Engineer: The target is a peptidase inhibitor family I36 protein from Amycolatopsis, possibly just one domain of it: MAALIASGAGVLVSAPAQAGQLNGVCEDSEFCVYRDAYLSGGVADYEWGARDYSQWTFYGSSTTVNDNVSSVKNEGNILRVRIWEHANYSGRLLDVINQNTEKWTLPGYDNTASSHEFFTG

The starting design is a 70-residue minibinder: NDEIDDNLRQMVDMAKGSPEGEAILAEALTRIAAMLAKGPPTPEQMQALRAVFREYKKRLLANLKEKAEQ

Co-folded model of the target and the binder:
Amino acid sequence: MAALIASGAGVLVSAPAQAGQLNGVCEDSEFCVYRDAYLSGGVADYEWGARDYSQWTFYGSSTTVNDNVSSVKNEGNILRVRIWEHANYSGRLLDVINQNTEKWTLPGYDNTASSHEFFTG
Amino acid sequence: NDEIDDNLRQMVDMAKGSPEGEAILAEALTRIAAMLAKGPPTPEQMQALRAVFREYKKRLLANLKEKAEQ
Repeated sequence: MAALIASGAGVLVSAPAQAGQLNGVCEDSEFCVYRDAYLSGGVADYEWGARDYSQWTFYGSSTTVNDNVSSVKNEGNILRVRIWEHANYSGRLLDVINQNTEKWTLPGYDNTASSHEFFTG
Repeated sequence: NDEIDDNLRQMVDMAKGSPEGEAILAEALTRIAAMLAKGPPTPEQMQALRAVFREYKKRLLANLKEKAEQ
């Protein structure tokens, strides 16, 4: 049932990689990643998971999100977030960011994250 | 990178284990399939799809909140 959409053509007309949310503000129910520590240096804000951070840049910047994340914030009160070392939710599970939790630094995985997904739990 | 497929996967996870959540998901899938019946989405259709995804995320989140408060 999850595969109702005939993606066999493989054509998405929508824009590919782009900055997270347009206003650079971490809004309710979003997961937000920042280029520098302490929620600074540029933000990519996400309503949904991101399979491949190399497809995204920080707001107002040409800097890829991939391997450039130094702090994070989960502004949601329902879902938790898994952050992954490699694209496609793979490699080492770097961290789980609980509801309404922010991490000002990422000990052990600074500039390493490549994907994230929301989950219930 | 398939935005539609990734969003659908996450909606399935949000709906699991809840008859109400699965009903919301089924409604969303019917609507999304109808929006894609004529082939891959144009940019305008993708914007409309994103609005539909946002609508159903809100409904699935509300269902999860009610379940957690029981």

Where do they meet?

Analyst: All structures and binding outcomes here are computed, and none is measured. The binder's first and third helices cover target loops containing Glu47, Trp48, Gly49, Arg51, Ile78, Leu79 and Tyr89, along with the strand from Glu117 to Phe119 and the adjoining Thr120. Each mutant is compared with the template, the best design so far, which is initially the starting one.

Engineer: What does L61W do in the third helix?

Analyst: By the model, it makes binding far less likely. Leu61 rests against the target's Ile78 and Leu79, whereas the tryptophan mutant has no reliable placement on the target. The large indole may not fit there.

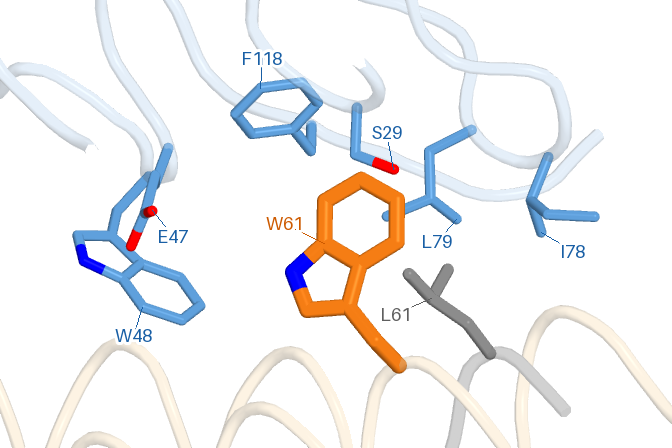
L61W near target Ile78, Leu79 and Trp48, with the old side chain gray, the new one orange and target residues blue. Only one of the repeated predictions is pictured each time, with dashes for its possible hydrogen bonds; a bond that most other predictions lack is treated as absent in the text.

Engineer: And L61F?

Analyst: This mutant is also much less likely to bind, and the model cannot dock it with confidence. Phenylalanine is hydrophobic like leucine, so the trouble is probably the size and shape of a rigid ring.

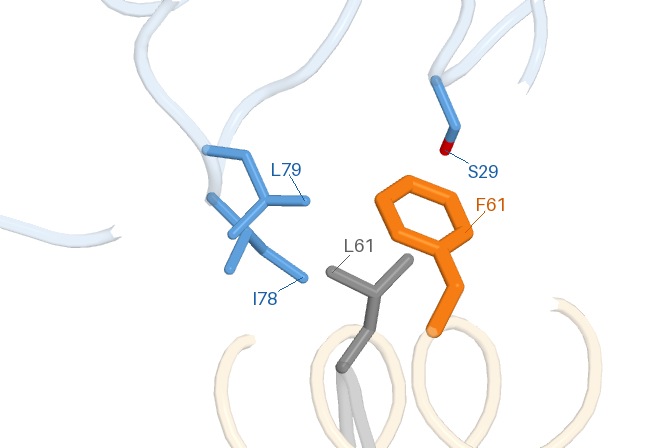
L61F with target Ser29, Ile78 and Leu79.

Engineer: What about L64A, a turn further along?

Analyst: The predicted chance of binding falls sharply. Leu64 lies against the target's Ile78, and with alanine no dependable complex emerges. A methyl group is presumably too short to cover that hydrophobic side chain.

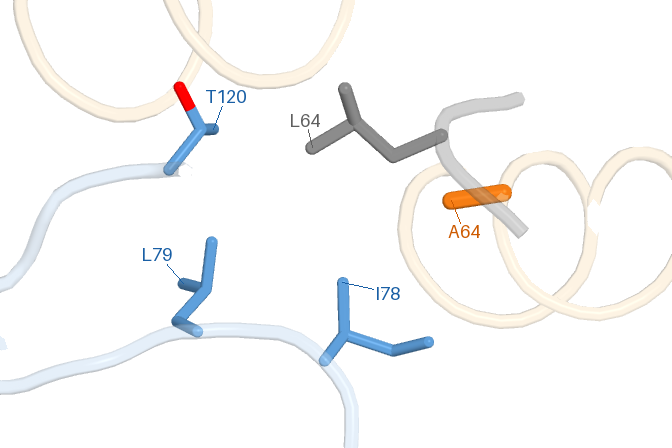
L64A with target Ile78, Leu79 and Thr120.

Engineer: How does L8A fare in the first helix?

Analyst: It is about as likely to bind, by the model. Neither residue makes lasting contact with the target. The binder repositions and its Arg9 leaves the target's Tyr89, at no evident cost.

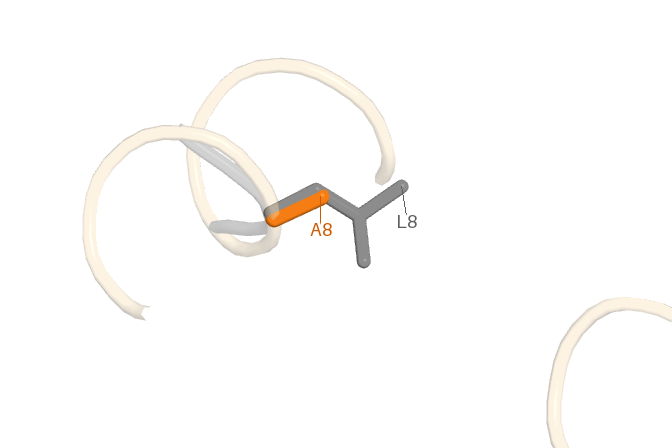
L8A, with the old binder overlaid on the new pose and no target residue close enough to draw.

Engineer: And M14F?

Analyst: The predicted likelihood of binding hardly moves. Met14 touches the target's Leu79, and phenylalanine reaches both Leu79 and Phe118 as the binder adjusts. This spot seems to have room for a ring without rewarding it.

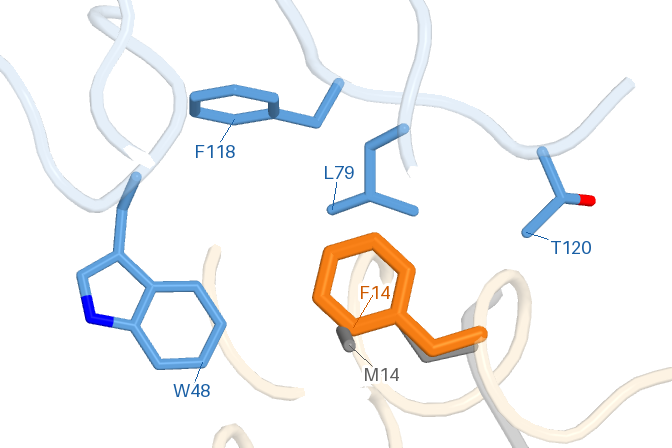
M14F with target Trp48, Leu79, Phe118 and Thr120.

Engineer: What happens with T42V, in a binder loop?

Analyst: The model finds binding no more or less likely. The binder sits somewhat differently, but neither threonine nor valine engages the target consistently. The starting design remains the template.

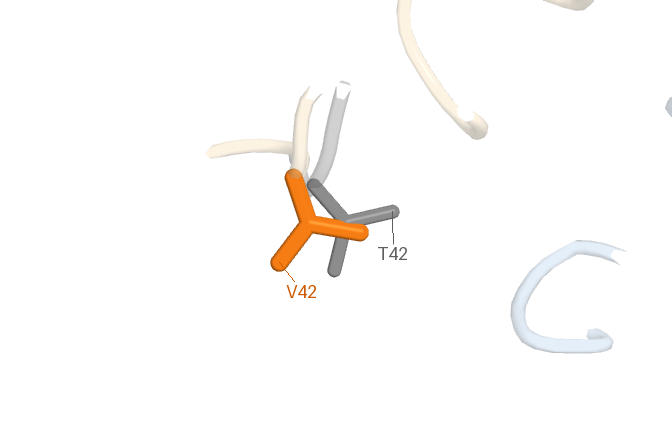
T42V, with the old binder overlaid on the new pose and no target residue within drawing range.

Engineer: What about Q10E in the first helix?

Analyst: That mutant is far more likely to bind, by the model, and becomes the template. Gln10 lies against the target's Trp48 and hydrogen-bonds to the Gly49 backbone. Glutamate keeps both interactions and, as the binder resettles, also touches Phe118 and hydrogen-bonds to its backbone. A carboxylate is a strong acceptor, so it plausibly suits exposed backbone NH groups better than a neutral amide does.

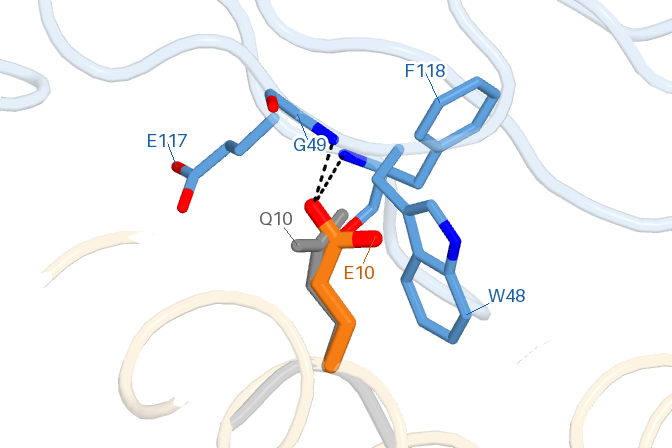
Q10E with target Trp48, Gly49, Glu117 and Phe118, the old binder overlaid on the new pose.

Engineer: And R54H in the third helix?

Analyst: Binding becomes more likely in the prediction, so the template now carries Q10E/R54H. Arg54 forms a salt bridge with the target's Glu47, while histidine hydrogen-bonds to that glutamate and nestles against it. A compact ring may fit more snugly than a long, flexible arginine, though the binder also moves, which blurs the cause.

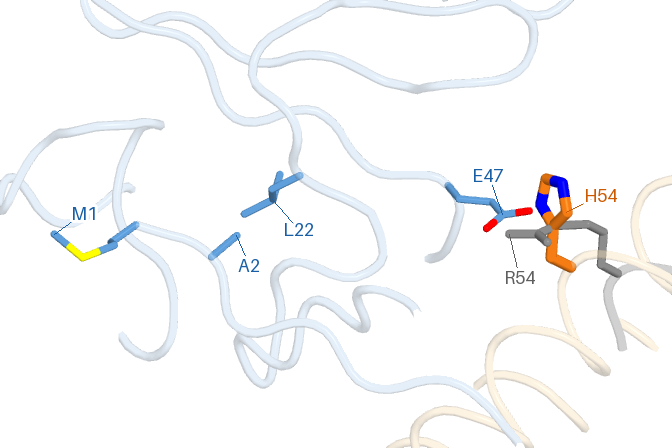
R54H with target Glu47, Leu22, Met1 and Ala2.

Engineer: What does D13E do?

Analyst: It leaves the design less likely to bind, by the model. Asp13 fits against the target's Thr120 and hydrogen-bonds to its side chain and backbone. Glutamate keeps that bonding but leans on Phe119 instead. The extra methylene may spoil the close fit to Thr120.

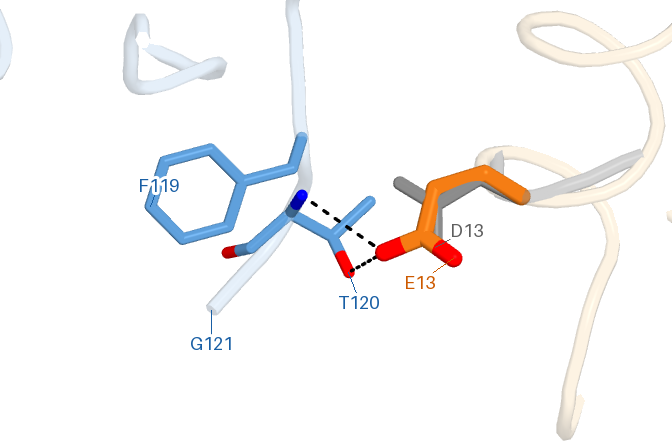
D13E with target Phe119, Thr120 and Gly121, the old binder overlaid on the new pose.

Engineer: And K57E in the third helix?

Analyst: The model rates binding as far less likely. Lys57 runs along the target's Trp48 and hydrogen-bonds to the Glu47 backbone, while the mutant finds no convincing arrangement. Glutamate cannot donate to a backbone carbonyl, and its charge may be repelled by Glu47.

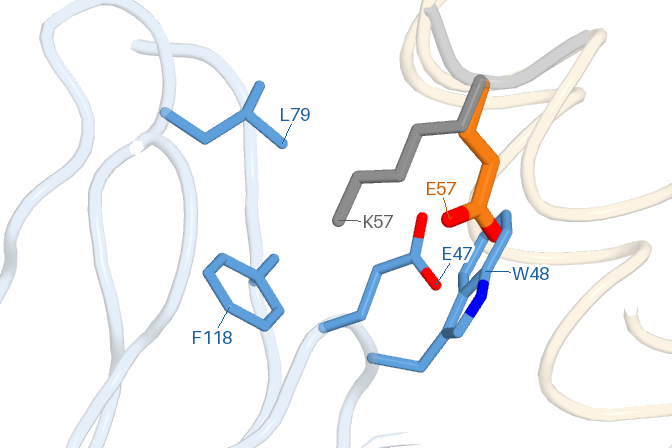
K57E laid onto the template's pose, with target Glu47, Trp48, Leu79 and Phe118.

Engineer: How about K57H?

Analyst: Here too the predicted chance of binding drops steeply. Histidine keeps the Glu47 backbone bond and the Trp48 contact, and also rests against Glu47, so its own contacts do not explain the drop. Elsewhere, the binder's Asp13 loses its close fit to Thr120 and Met14 leaves Trp48. Perhaps the shorter, mostly neutral ring makes its bond at the first helix's expense.

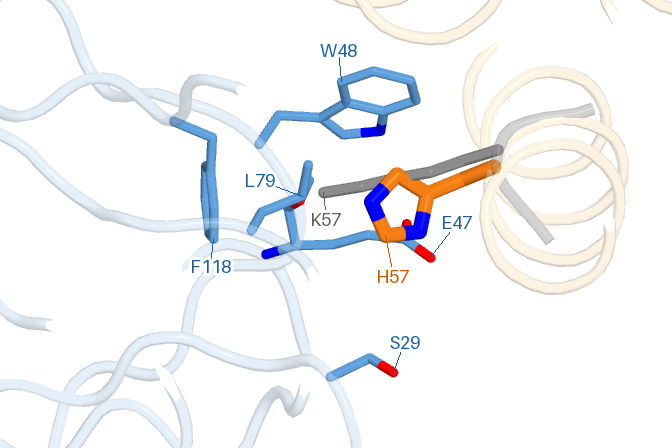
K57H with target Ser29, Glu47, Trp48, Leu79 and Phe118.

Engineer: What follows from D6Q in the first helix?

Analyst: A mutant much less likely to bind, according to the model. Asp6 forms a salt bridge with the target's Arg51 and a hydrogen bond with Tyr89. Glutamine keeps the Tyr89 bond and touches Gly49, Arg51 and Tyr89, but the salt bridge is gone. The charge pairing apparently matters more than added contact.

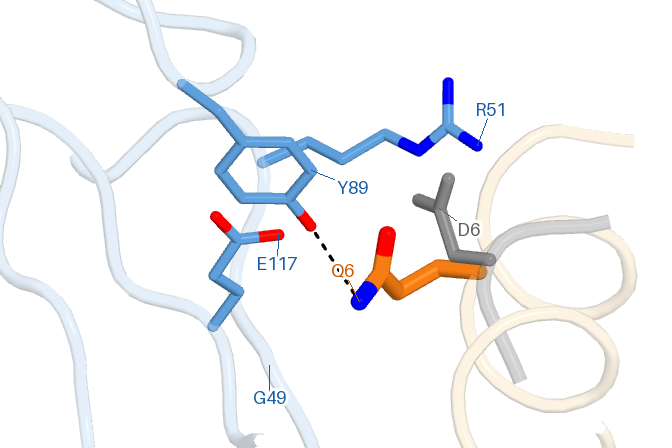
D6Q with target Gly49, Arg51, Tyr89 and Glu117.

Engineer: And N7T, next door?

Analyst: Binding is about equally likely in the prediction, so the template stands. Both residues touch the target's Trp48. The binder gains hydrogen bonds from Asp2 to Gln55, Asp6 to the Arg51 backbone and Lys57 to the Ser29 backbone, while Asp13 loosens its hold on Thr120. These changes may cancel.

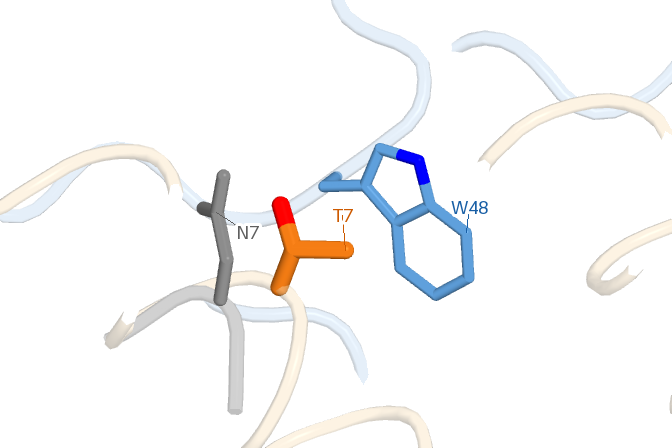
N7T beside target Trp48.

Engineer: What about K57I?

Analyst: By the model, it is far less likely to bind, with no trustworthy bound arrangement. Isoleucine offers a hydrophobic surface but cannot replace lysine's hydrogen bond to the target's Glu47 backbone. With the glutamate and histidine results, this suggests the position needs lysine's reach and positive tip together.

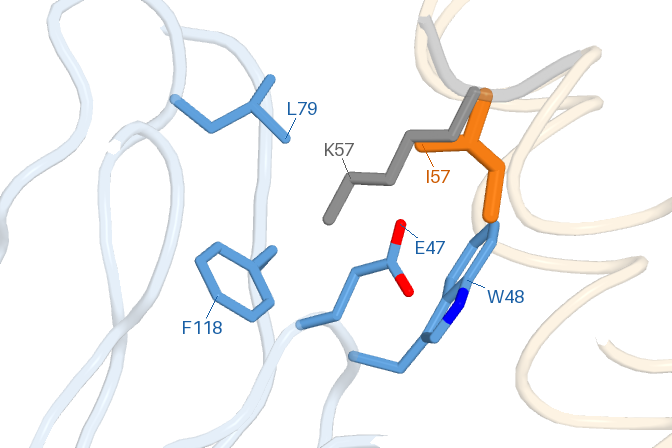
K57I laid onto the template's pose, with target Glu47, Trp48, Leu79 and Phe118.

Engineer: And M14G?

Analyst: The model makes this one less likely to bind. In this template Met14 covers the target's Trp48 and Leu79, whereas glycine only grazes Thr120. Since phenylalanine is tolerated, hydrophobic bulk seems to be what counts, although glycine may also weaken the helix.

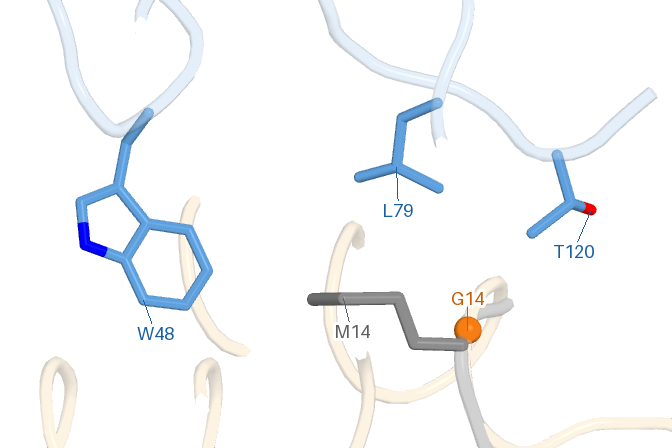
M14G with target Trp48, Leu79 and Thr120.

Engineer: What does E10K do?

Analyst: Predicted binding becomes far less likely. Lysine still touches the target's Trp48 and Phe118, and hydrogen-bonds to the Phe118 backbone, but loses glutamate's bond to Gly49. The binder moves, its Lys57 reaches the Ser29 backbone, and its Asp13 lets go of Thr120. Lysine cannot accept hydrogen bonds, which fits the idea that this spot favors an acceptor, preferably a charged one.

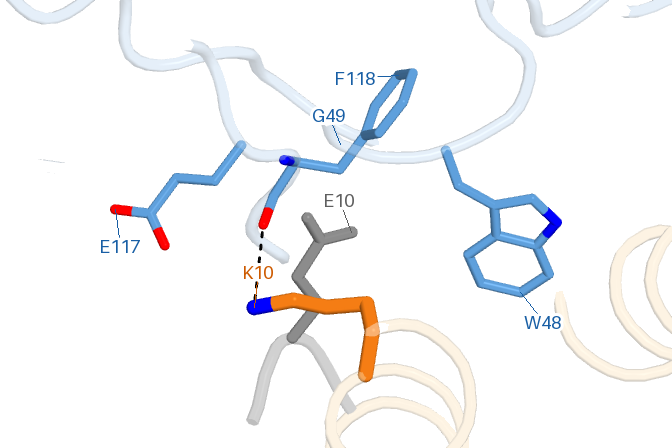
E10K with target Trp48, Gly49, Glu117 and Phe118.

Engineer: And Q45E in the third helix?

Analyst: The chance of binding is essentially unchanged, by the model. Neither side chain has a stable target contact, so the acid has no obvious partner.

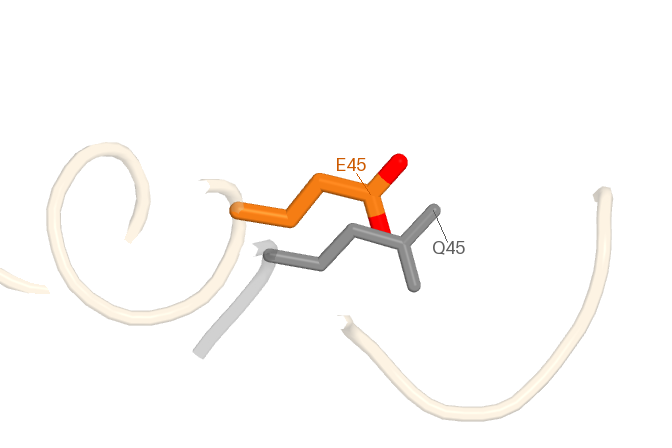
Q45E, with no target residue near enough to draw.

Engineer: What about D2G, near the amino terminus?

Analyst: The model considers it roughly as likely to bind as the template. Asp2 lies against the target's Arg51 and forms a salt bridge with it, while glycine merely brushes it. That bridge seems dispensable, perhaps because the binder's Asp6 already pairs with Arg51.

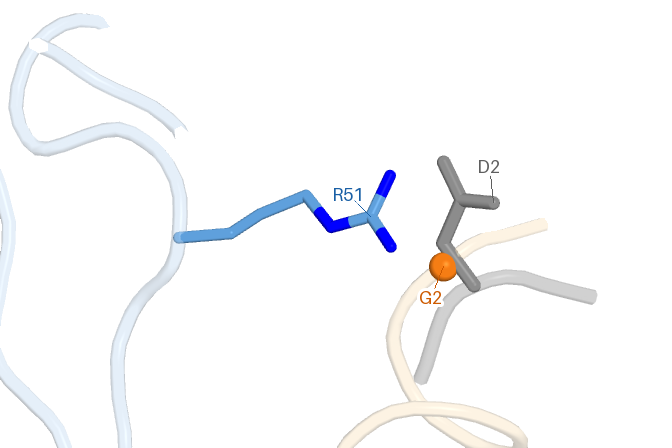
D2G beside target Arg51.

Engineer: And L61I?

Analyst: It makes no real difference to the predicted likelihood of binding, and the template stays. Isoleucine meets the target's Ile78 and Leu79 just as leucine does. Unlike the aromatic substitutions, it preserves the size and aliphatic character that seem to fit here.

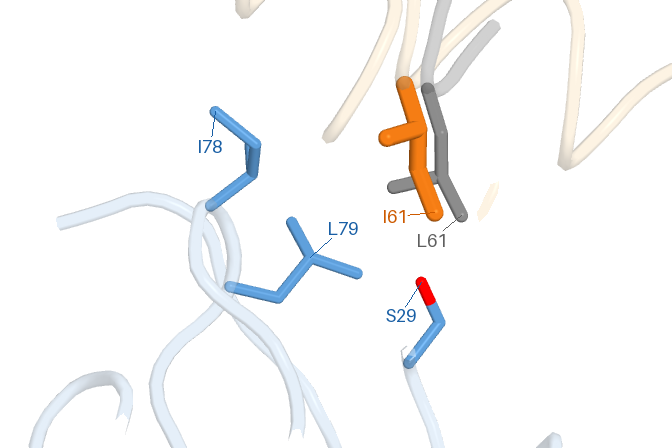
L61I with target Ser29, Ile78 and Leu79.

Engineer: Which design is best overall?

Analyst: The Q10E/R54H mutant, which the model finds far more likely to bind than the starting design, with a confidently predicted interface: NDEIDDNLREMVDMAKGSPEGEAILAEALTRIAAMLAKGPPTPEQMQALRAVFHEYKKRLLANLKEKAEQ

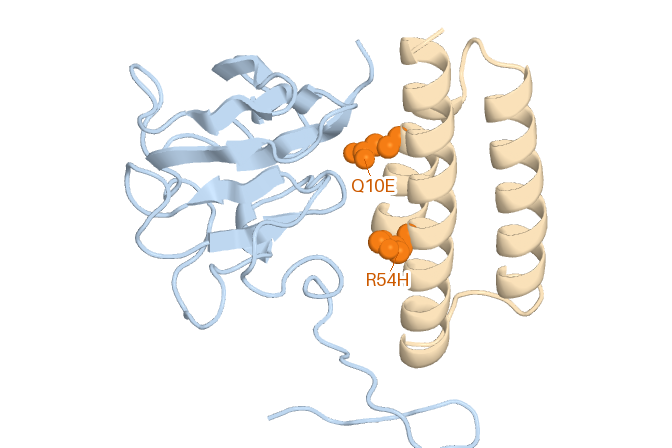
The whole final complex, with the target pale blue, the binder pale orange and the Q10E/R54H side chains as orange spheres.

Engineer: So what does this target want from a binder?

Analyst: The predictions favor hydrophobic cover for the target's Trp48, Ile78 and Leu79. That means a sizeable nonpolar residue at binder position 14, leucine or isoleucine at 61, and leucine at 64. The binder's Asn7, Met11 and Phe53 also line Trp48, and Lys65 touches Ile78, though of these only Asn7 is varied, and it tolerates threonine.

Around that patch, they favor well-placed polar groups: glutamate at 10 for the target's Gly49 backbone and Phe118, aspartate at 6 for Arg51 and Tyr89, and aspartate at 13 for Thr120. At the target's Glu47, they favor histidine at 54 for the side chain and lysine at 57 for the backbone.

They disfavor aromatic rings at 61, alanine at 64, glycine at 14, lysine at 10, glutamine at 6, the longer acid at 13, and glutamate, histidine or isoleucine at 57. The substitutions tried at 2, 8, 42 and 45 make little predicted difference.